# Side-chain swaps in a minibinder against a Blastocystis glutaredoxin domain-containing protein

Target, a glutaredoxin domain-containing protein from Blastocystis: MDYCILLTSNLDSRYLNNVNMLKTYFENRGIPYDEIDGAESKNRKLRDILMKVAVDNGGKAEYPSLFIMRSNRNIQFVGNWHRIQMILDNDCISPEDLKKMPEVYTFGRYFRDIL

Starting minibinder: SEEEKAAKIEEIDLEFLEDVIDVFEKFMLKRSRIMAKLLEENGELDPEVVKKVDAALEKKKEAEVEALDEKADAAEAAL

Backbone model:
């Protein structure tokens, strides 16, 4: 089962309202996700590995970071906040217009099997 | 060499991540099945019951992740 990991920090409030909106968006669409608090000591190794995946895939070691865990044990880095926001904005594009834009990222395209 | 050690650490970290992915998926599936059963048996999901189920699953998930963390730490220490 594909699902999201949302890496956040309870010590970093810059995007708190935006992260809450994103969680609501996932819940309303039935997108399964788990939130990992990178400030918790029990999550240190997982946080460090996820941050490395982000940096290795064109992102930054920042909160929030979004990942998709694929059922074949693959991890896909989606983005830091500014890219997440762009994908959310793209979800407003009509299906008709999206057919003309195969290169545009949307959560519908990330999760076509769920949505 | 330091390069070989760094490569082995990266391999250990990748294996840890893959194992954590399996644990998270397992617990998401367990939660889904428990909630479906509760809804079928009771016609609704009692928020207090959901809270207790989530706490129990989270505790078990944390224990399994901790074991994987210890396995990865031991593997790194052996280098």
């Amino acid at each position: 089962m594909d699902y999201c990991i949302l890496l956040t920090s309870n010590l970093d409030s810059r995007y708190l309202n935006n992260v809450n909106m994103l969680k609501t968006y996932f819940e309303n669409r039935g997108i399964p996700y788990d939130e990992i608090d990178g400030a918790e000591s029990k999550n240190r190794k997982l946080r460090d590995i996820l941050m490395k995946v982000a940096v290795d895939n064109g992102g930054k070691a920042e909160y929030p970071s979004l990942f998709i865990m694929r059922s074949n044990r693959n991890i896909q880095f989606v983005g830091n906040w500014h890219r997440i926001q762009m994908i959310l904005d793209n979800d407003c594009i009509s299906p008709e217009d999206l057919k003309k834009m195969p290169e545009v990222y949307t959560f519908g395209r990330y999760f076509r099997d769920i949505l | 060499s330091e390069e070989e050690k760094a490569a082995k650490i990266e391999e250990i970290d990748l294996e840890f991540l893959e194992d954590v992915i399996d644990v998270f998926e397992k617990f998401m599936l367990k939660r889904s099945r428990i909630m479906a059963k509760l809804l079928e048996e009771n016609g609704e999901l009692d928020p207090e019951v959901v809270k207790k189920v989530d706490a129990a699953l989270e505790k078990k998930k944390e224990a399994e992740v901790e074991a994987l963390d210890e396995k990865a730490d031991a593997a790194e220490a052996a280098l």

All structures and all effects on binding described here were computed, not measured.

## Design 1: F24M + K61N

In the starting binder, F24 on helix 1 lay against the target's Y3, I5, D34 and I36, while K61 on helix 2 formed a salt bridge with that same D34. As a variant of this parent sequence, F24M + K61N was predicted to be a far weaker binder and was discarded. No reliable bound arrangement emerged. Losing the aromatic ring, the charge pair or both could have been responsible.

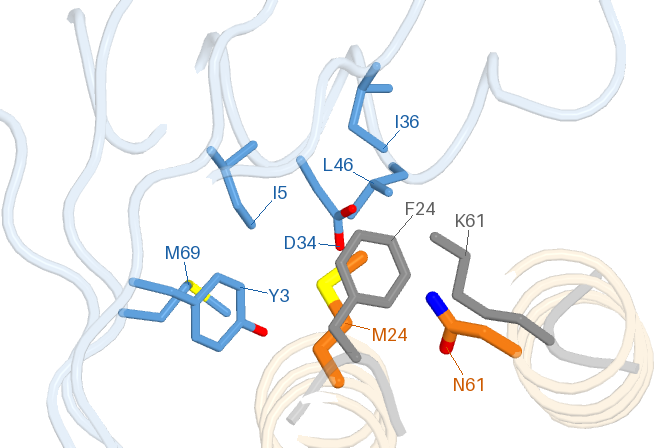
F24M + K61N near the target's Y3, I5, D34 and I36, with old side chains in gray, new ones in orange and target residues in blue. In every panel, a dashed line is a polar contact in that particular model; the discussion ignores those that don't recur across predictions.

## Design 2: L17N + E76M

The binder's L17, on helix 1, touched the target's I49, and E76, on helix 2, paired with the target's K45. With L17N + E76M, the binder was expected to bind much less tightly, so the parent sequence stayed. Again the complex could not be modelled with confidence. A polar amide suits a hydrophobic neighbor poorly, and methionine cannot form a salt bridge, but the two effects were not separated.

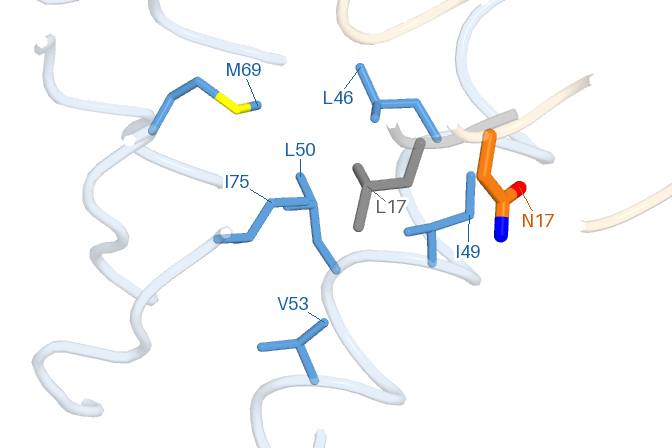
L17N beside the target's L46, I49 and I75.

## Design 3: F24A

This swap reduced the binder's F24, which spanned the target's strand residues Y3, I5, D34 and I36, to a methyl side chain. Following F24A, the target was predicted to be bound less well, and the swap was dropped. Of those partners, alanine reached only Y3, and the binder's E18 and I21 also stopped resting against the target's R73. The large ring had probably supplied hydrophobic burial that alanine could not.

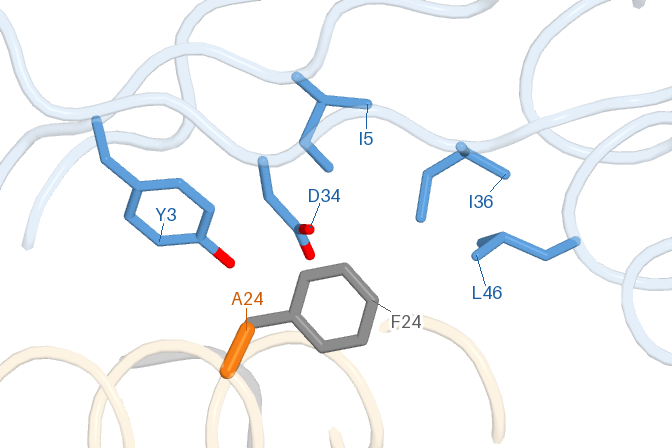
F24A facing the target's Y3, I5, D34 and I36.

## Design 4: F16Y + D69L

The binder's F16, on helix 1, covered the target's helical K45, L46 and I49, and D69, on helix 2, leaned against K45. F16Y + D69L rendered the binder about as potent as before in the prediction and was not adopted. Tyrosine kept the phenylalanine's partners, while leucine touched the target's K42 as well as K45. The retained ring and the nonpolar lysine stems plausibly made both swaps tolerable, although opposing effects might have cancelled.

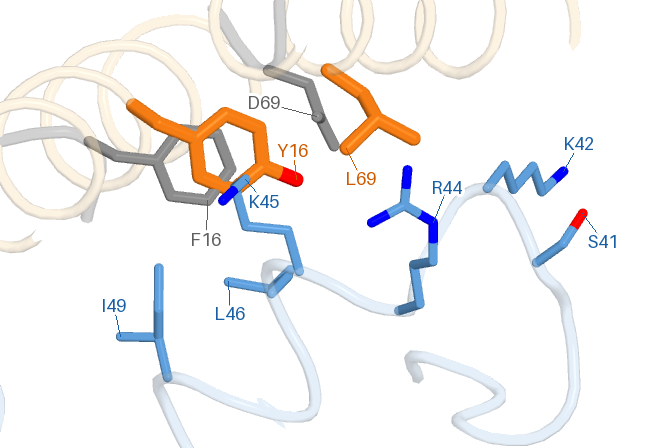
F16Y + D69L alongside the target's K42, K45, L46 and I49.

## Design 5: L17F + V20I

On the binder's first helix, L17 met the target's I49 and V20 met its L46. The variant L17F + V20I showed a loss in predicted affinity and was set aside. Phenylalanine spread across the target's L46, I49, L50, M69 and I75, and isoleucine still touched L46. However, the binder's I21 lost a backbone-mediated hydrogen bond with the target's Y3. Enlarging side chains on adjacent turns may have shifted the helix.

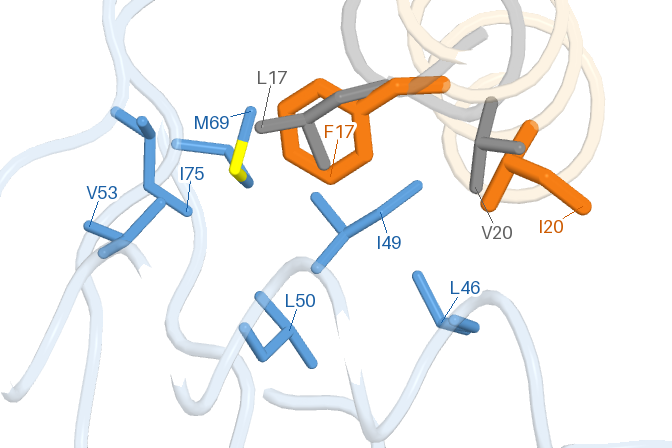
L17F + V20I among the target's L46, I49, L50, M69 and I75.

## Design 6: L17F

Here the binder's L17, next to the target's I49, was replaced on its own. As a variant of the parent sequence, L17F was predicted to be about equally effective, and leucine was retained. The ring made the same broad hydrophobic contacts as in Design 5, so touching more residues did not itself bring a gain. The comparison also pointed to V20I as the source of the earlier loss, at least alongside L17F.

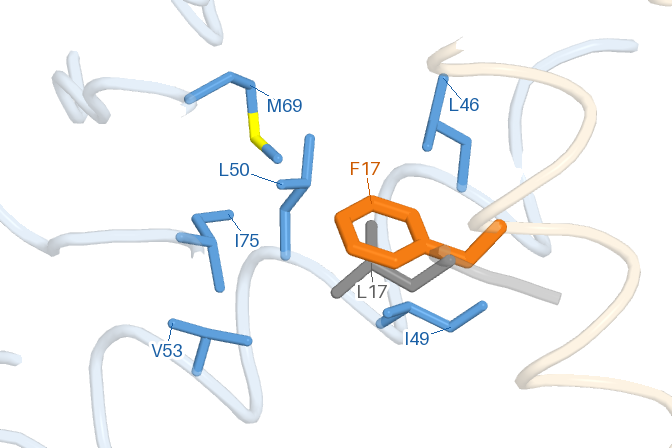
L17F near the target's L46, I49, L50, M69 and I75.

## Design 7: S32R + D69Q

The binder's S32, on helix 1, had no consistent partner, and D69 touched only the target's K45. With S32R + D69Q, the binder was expected to bind more tightly, and this design became the parent sequence.

Arginine merely grazed the target's M1. Glutamine hydrogen-bonded to the backbone of the target's S41, R44 and K45 and nestled against K42, R44 and K45. The binder also gained salt bridges from D13 to the target's K45 and from D73 to its R44. Glutamine is longer than aspartate and can both donate and accept hydrogen bonds, which may suit this loop-to-helix junction, but neither swap was tested alone.

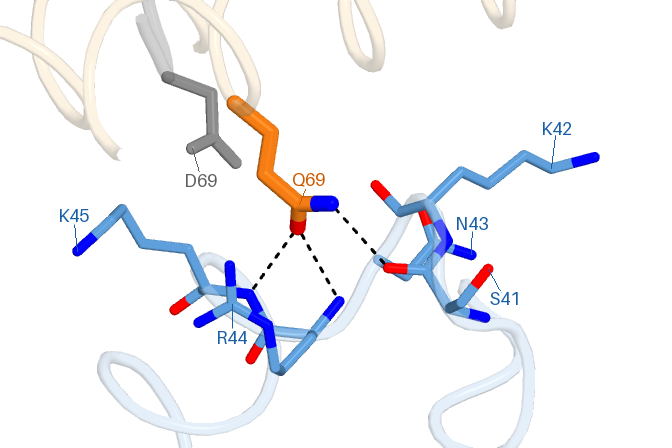
D69Q beside the target's S41, K42, R44 and K45.

## Design 8: F24D

In the new parent sequence, the binder's F24 contacted the target's Y3, I5, I36 and L46. Following F24D, the target was predicted to be bound far worse, and the swap was rejected. The binder adopted a different pose, in which aspartate had no lasting contact with the target. A carboxylate was probably costly to bury in a hydrophobic patch bordered by the target's acidic D34.

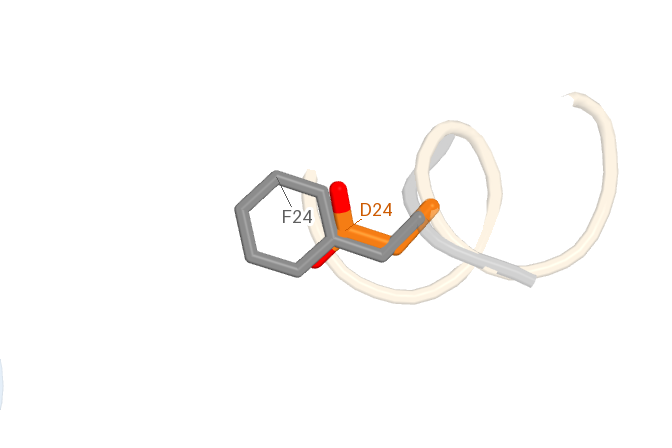
F24D, with the old binder laid onto the new pose and no target residue close enough to be drawn.

## Design 9: E62R

The binder's E62, on helix 2, lay against the target's loop residue K42 and formed a salt bridge with it. E62R rendered the binder less potent in the prediction, so glutamate stayed. Arginine placed a positive charge near that lysine. Because this swap was made alone, turning an attraction into a repulsion was the likely explanation.

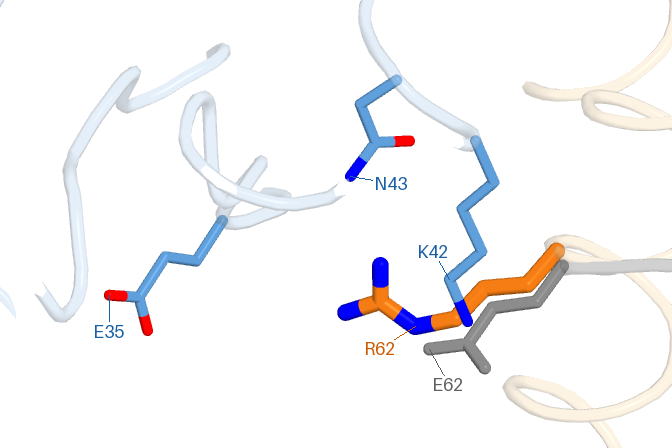
E62R near the target's E35, K42 and N43.

## Design 10: V20L

The binder's V20 had the target's L46 as its only partner. The variant V20L suffered a large loss in predicted affinity and went no further. Leucine still touched L46, and the target's R73 traded a salt bridge with the binder's D22 for one with E18. These contacts did not explain so large an effect. Considered with Design 5, the result suggested that this site had little room for anything bigger than valine.

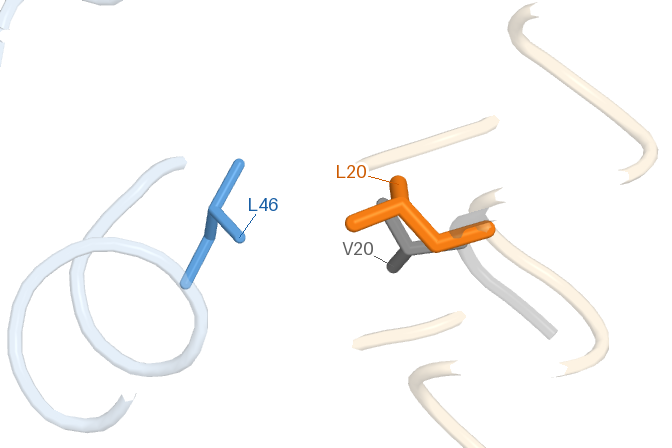
V20L opposite the target's L46.

## Design 11: F24Q

This swap put a neutral amide where the binder's F24 had met the target's Y3, I5, I36 and L46. As a variant of the parent sequence, F24Q was predicted to be a weaker binder and was not kept. Glutamine hydrogen-bonded to the target's Y3 and D34 but left I5, I36 and L46 untouched, and the binder's V20 lost L46 too. The new polar bonds apparently could not repay the lost hydrophobic contact.

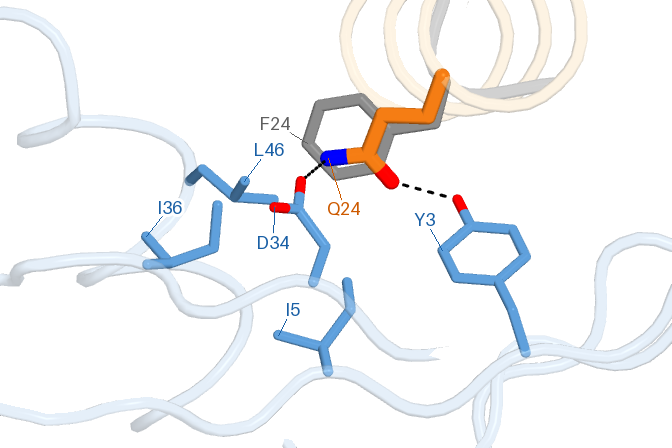
F24Q facing the target's Y3, I5, D34, I36 and L46.

## Design 12: I21L + E62K

The binder's I21, on helix 1, rested against the target's M69 and R73, while E62 paired with the target's K42. With I21L + E62K, the binder was expected to bind less tightly, and both swaps were dropped. Leucine kept the same partners, but the new lysine only brushed K42, and the binder's L17 lost the target's I49. The missing salt bridge fitted the result for E62R, though I21L may also have contributed.

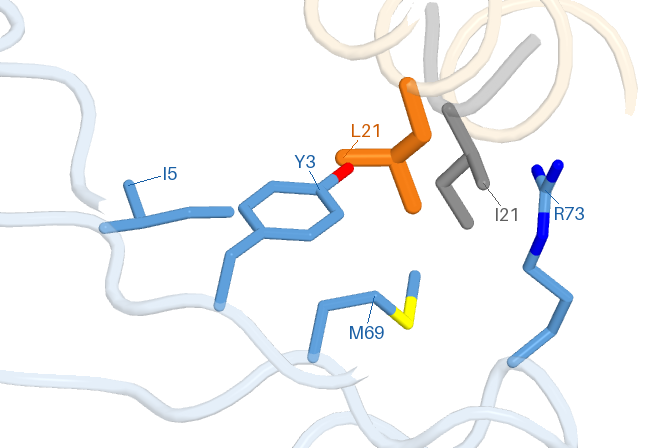
I21L near the target's Y3, I5, M69 and R73.

## Design 13: Q69P + E76Y

On helix 2, the binder's Q69 hydrogen-bonded to the target's backbone at S41, R44 and K45, and E76 formed a salt bridge with K45. Following Q69P + E76Y, the target was predicted to be bound much more weakly, leaving the parent sequence in place. Proline touched only K45, tyrosine scarcely reached it, and the binder's D73 lost its bridge to the target's R44. Proline cannot donate hydrogen bonds and tends to distort helices, but the lost charge at position 76 could also have mattered.

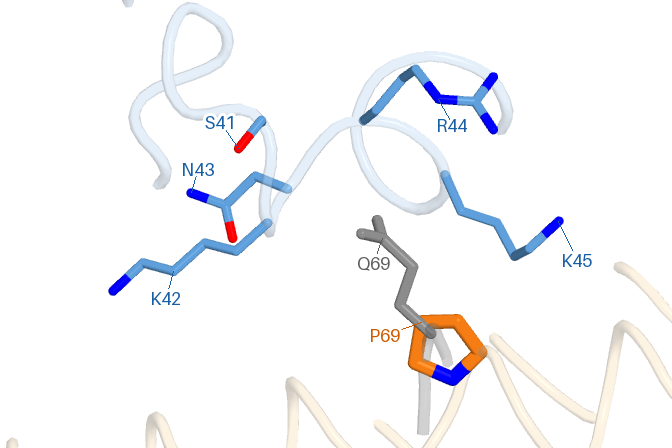
Q69P beside the target's S41, K42, R44 and K45.

## Design 14: M28H

In the parent sequence, the binder's M28, on helix 1, touched the target's M1 and Y3. M28H rendered the binder more potent in the prediction and was carried forward into a new parent sequence.

Histidine kept those contacts, extended to the target's P32, Y33 and D34, and hydrogen-bonded to D34. Elsewhere, the binder's F24 regained D34, E25 bonded to the backbone of the target's M1, and E18 paired with the target's R73. A flat ring with polar nitrogens probably suited this mixed surface, since it could both pack and bond to a carboxylate.

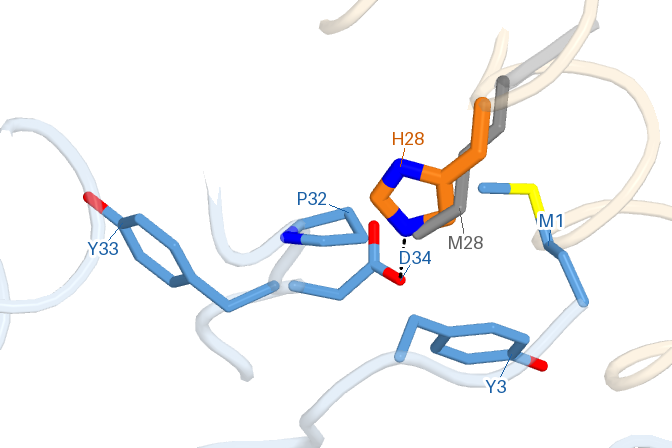
M28H against the target's M1, Y3, P32, Y33 and D34.

## Design 15: D13N

The binder's D13, on helix 1, formed a salt bridge with the target's K45 and touched its I49. The variant D13N had roughly unchanged predicted affinity, and aspartate was retained. Asparagine hydrogen-bonded to K45 and no longer touched I49. A neutral polar partner seemed sufficient here, perhaps because the binder's E76 also offered that lysine a countercharge.

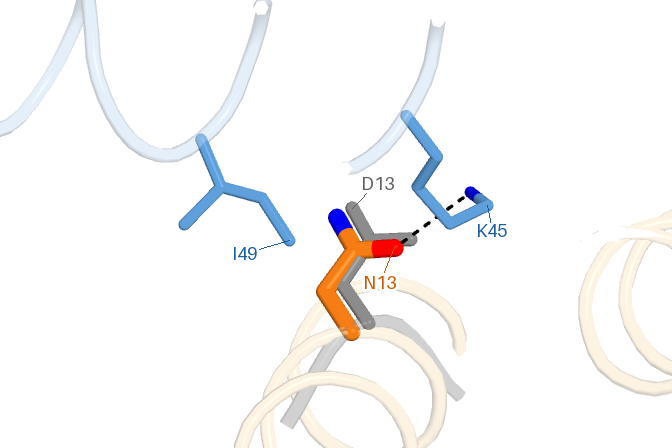
D13N near the target's K45 and I49.

## Design 16: D13N + A55E

This design changed the binder's D13, partner of the target's K45 and I49, together with A55, a helix 2 residue with no regular target contact. As a variant of the parent sequence, D13N + A55E was predicted to bind about equally well and was not taken up. Asparagine again hydrogen-bonded to K45, while glutamate found no partner, which probably explained why it added nothing.

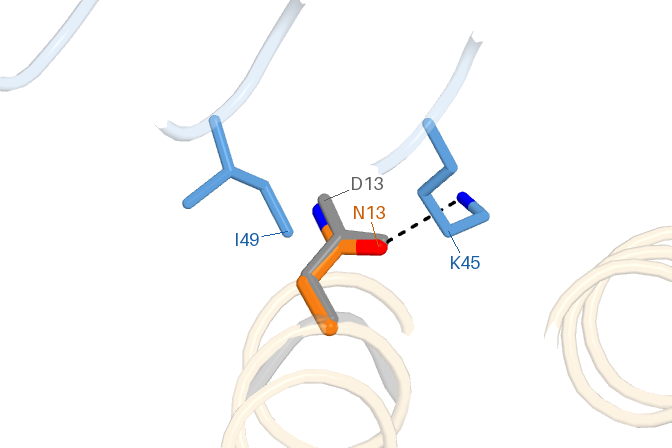
D13N, from the paired swap, beside the target's K45 and I49.

## Design 17: A55E

The binder's A55, which lay outside the interface, was next changed alone. With A55E, the binder was expected to bind about as tightly as before, and alanine stayed. Glutamate again made no persistent contact with the target. Agreement with Design 16 suggested that the added charge had little influence from this position.

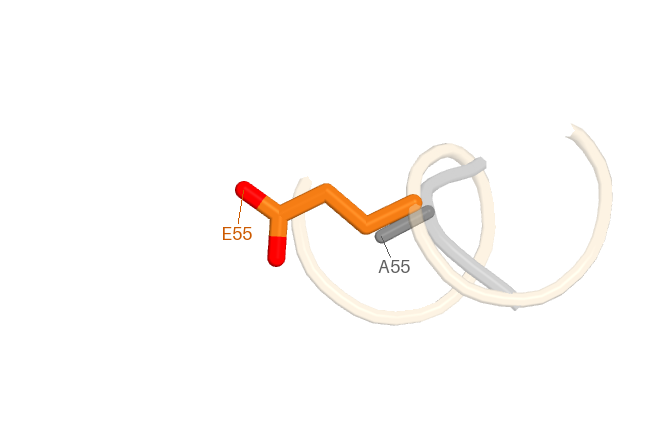
A55E, with no target residue near enough to be drawn.

## Design 18: L17A + E62G

The binder's L17 now touched the target's I49 and I75, and E62 still paired with the target's K42. Following L17A + E62G, the target was predicted to be bound less well, and neither swap was kept. Alanine held I49 but lost I75, and glycine no longer engaged the target. Reduced hydrophobic contact, the missing salt bridge and glycine's poor helix propensity could each have played a part.

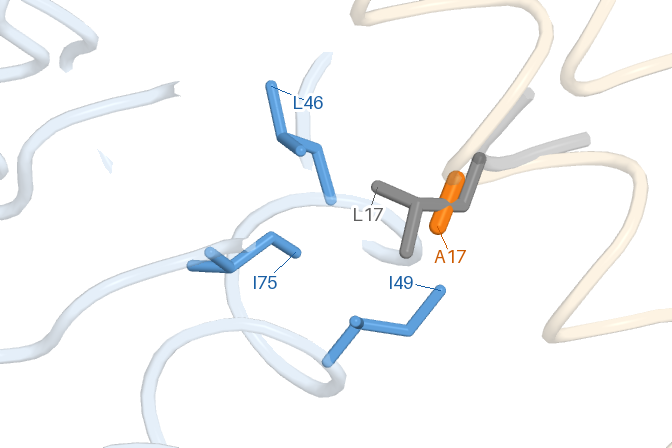
L17A near the target's L46, I49 and I75.

## What the predictions favor for this target

The best binder was Design 14, which carried M28H + S32R + D69Q and was predicted to bind far better than the starting sequence, with a confidently modelled interface.

Final minibinder: SEEEKAAKIEEIDLEFLEDVIDVFEKFHLKRRRIMAKLLEENGELDPEVVKKVDAALEKKKEAEVEALQEKADAAEAAL

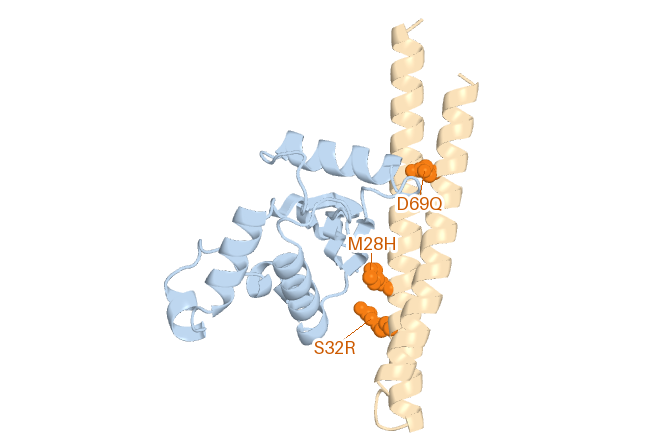
The whole final complex, with the target in pale blue, the binder in pale orange and side chains that differ from the start as orange spheres.

On the binder's first helix, the predictions favored a closely fitted hydrophobic face. F24 covered the target's Y3, I5, I36 and L46, and small, polar or acidic replacements all lowered predicted affinity. Valine was preferred at position 20, opposite the target's L46. Position 17 accepted leucine or phenylalanine against the target's I49, and position 16 appeared to accept either phenylalanine or tyrosine there.

Around that face, the predictions favored polar groups with specific partners: histidine at binder position 28 for the target's D34, and glutamate at 62 for its K42. Glutamine at 69 matched the target's backbone around S41 to K45, although its benefit was seen only together with S32R. Position 13 accepted aspartate or asparagine beside the target's K45, and position 55 was indifferent to alanine or glutamate.

The changes to avoid, on these predictions, were removing the ring at binder position 24, enlarging 20 and placing a positive charge at 62. Shrinking 17 or making it polar, putting proline at 69 and removing the charges at 61 or 76 also called for caution, though each was tested only in a pair.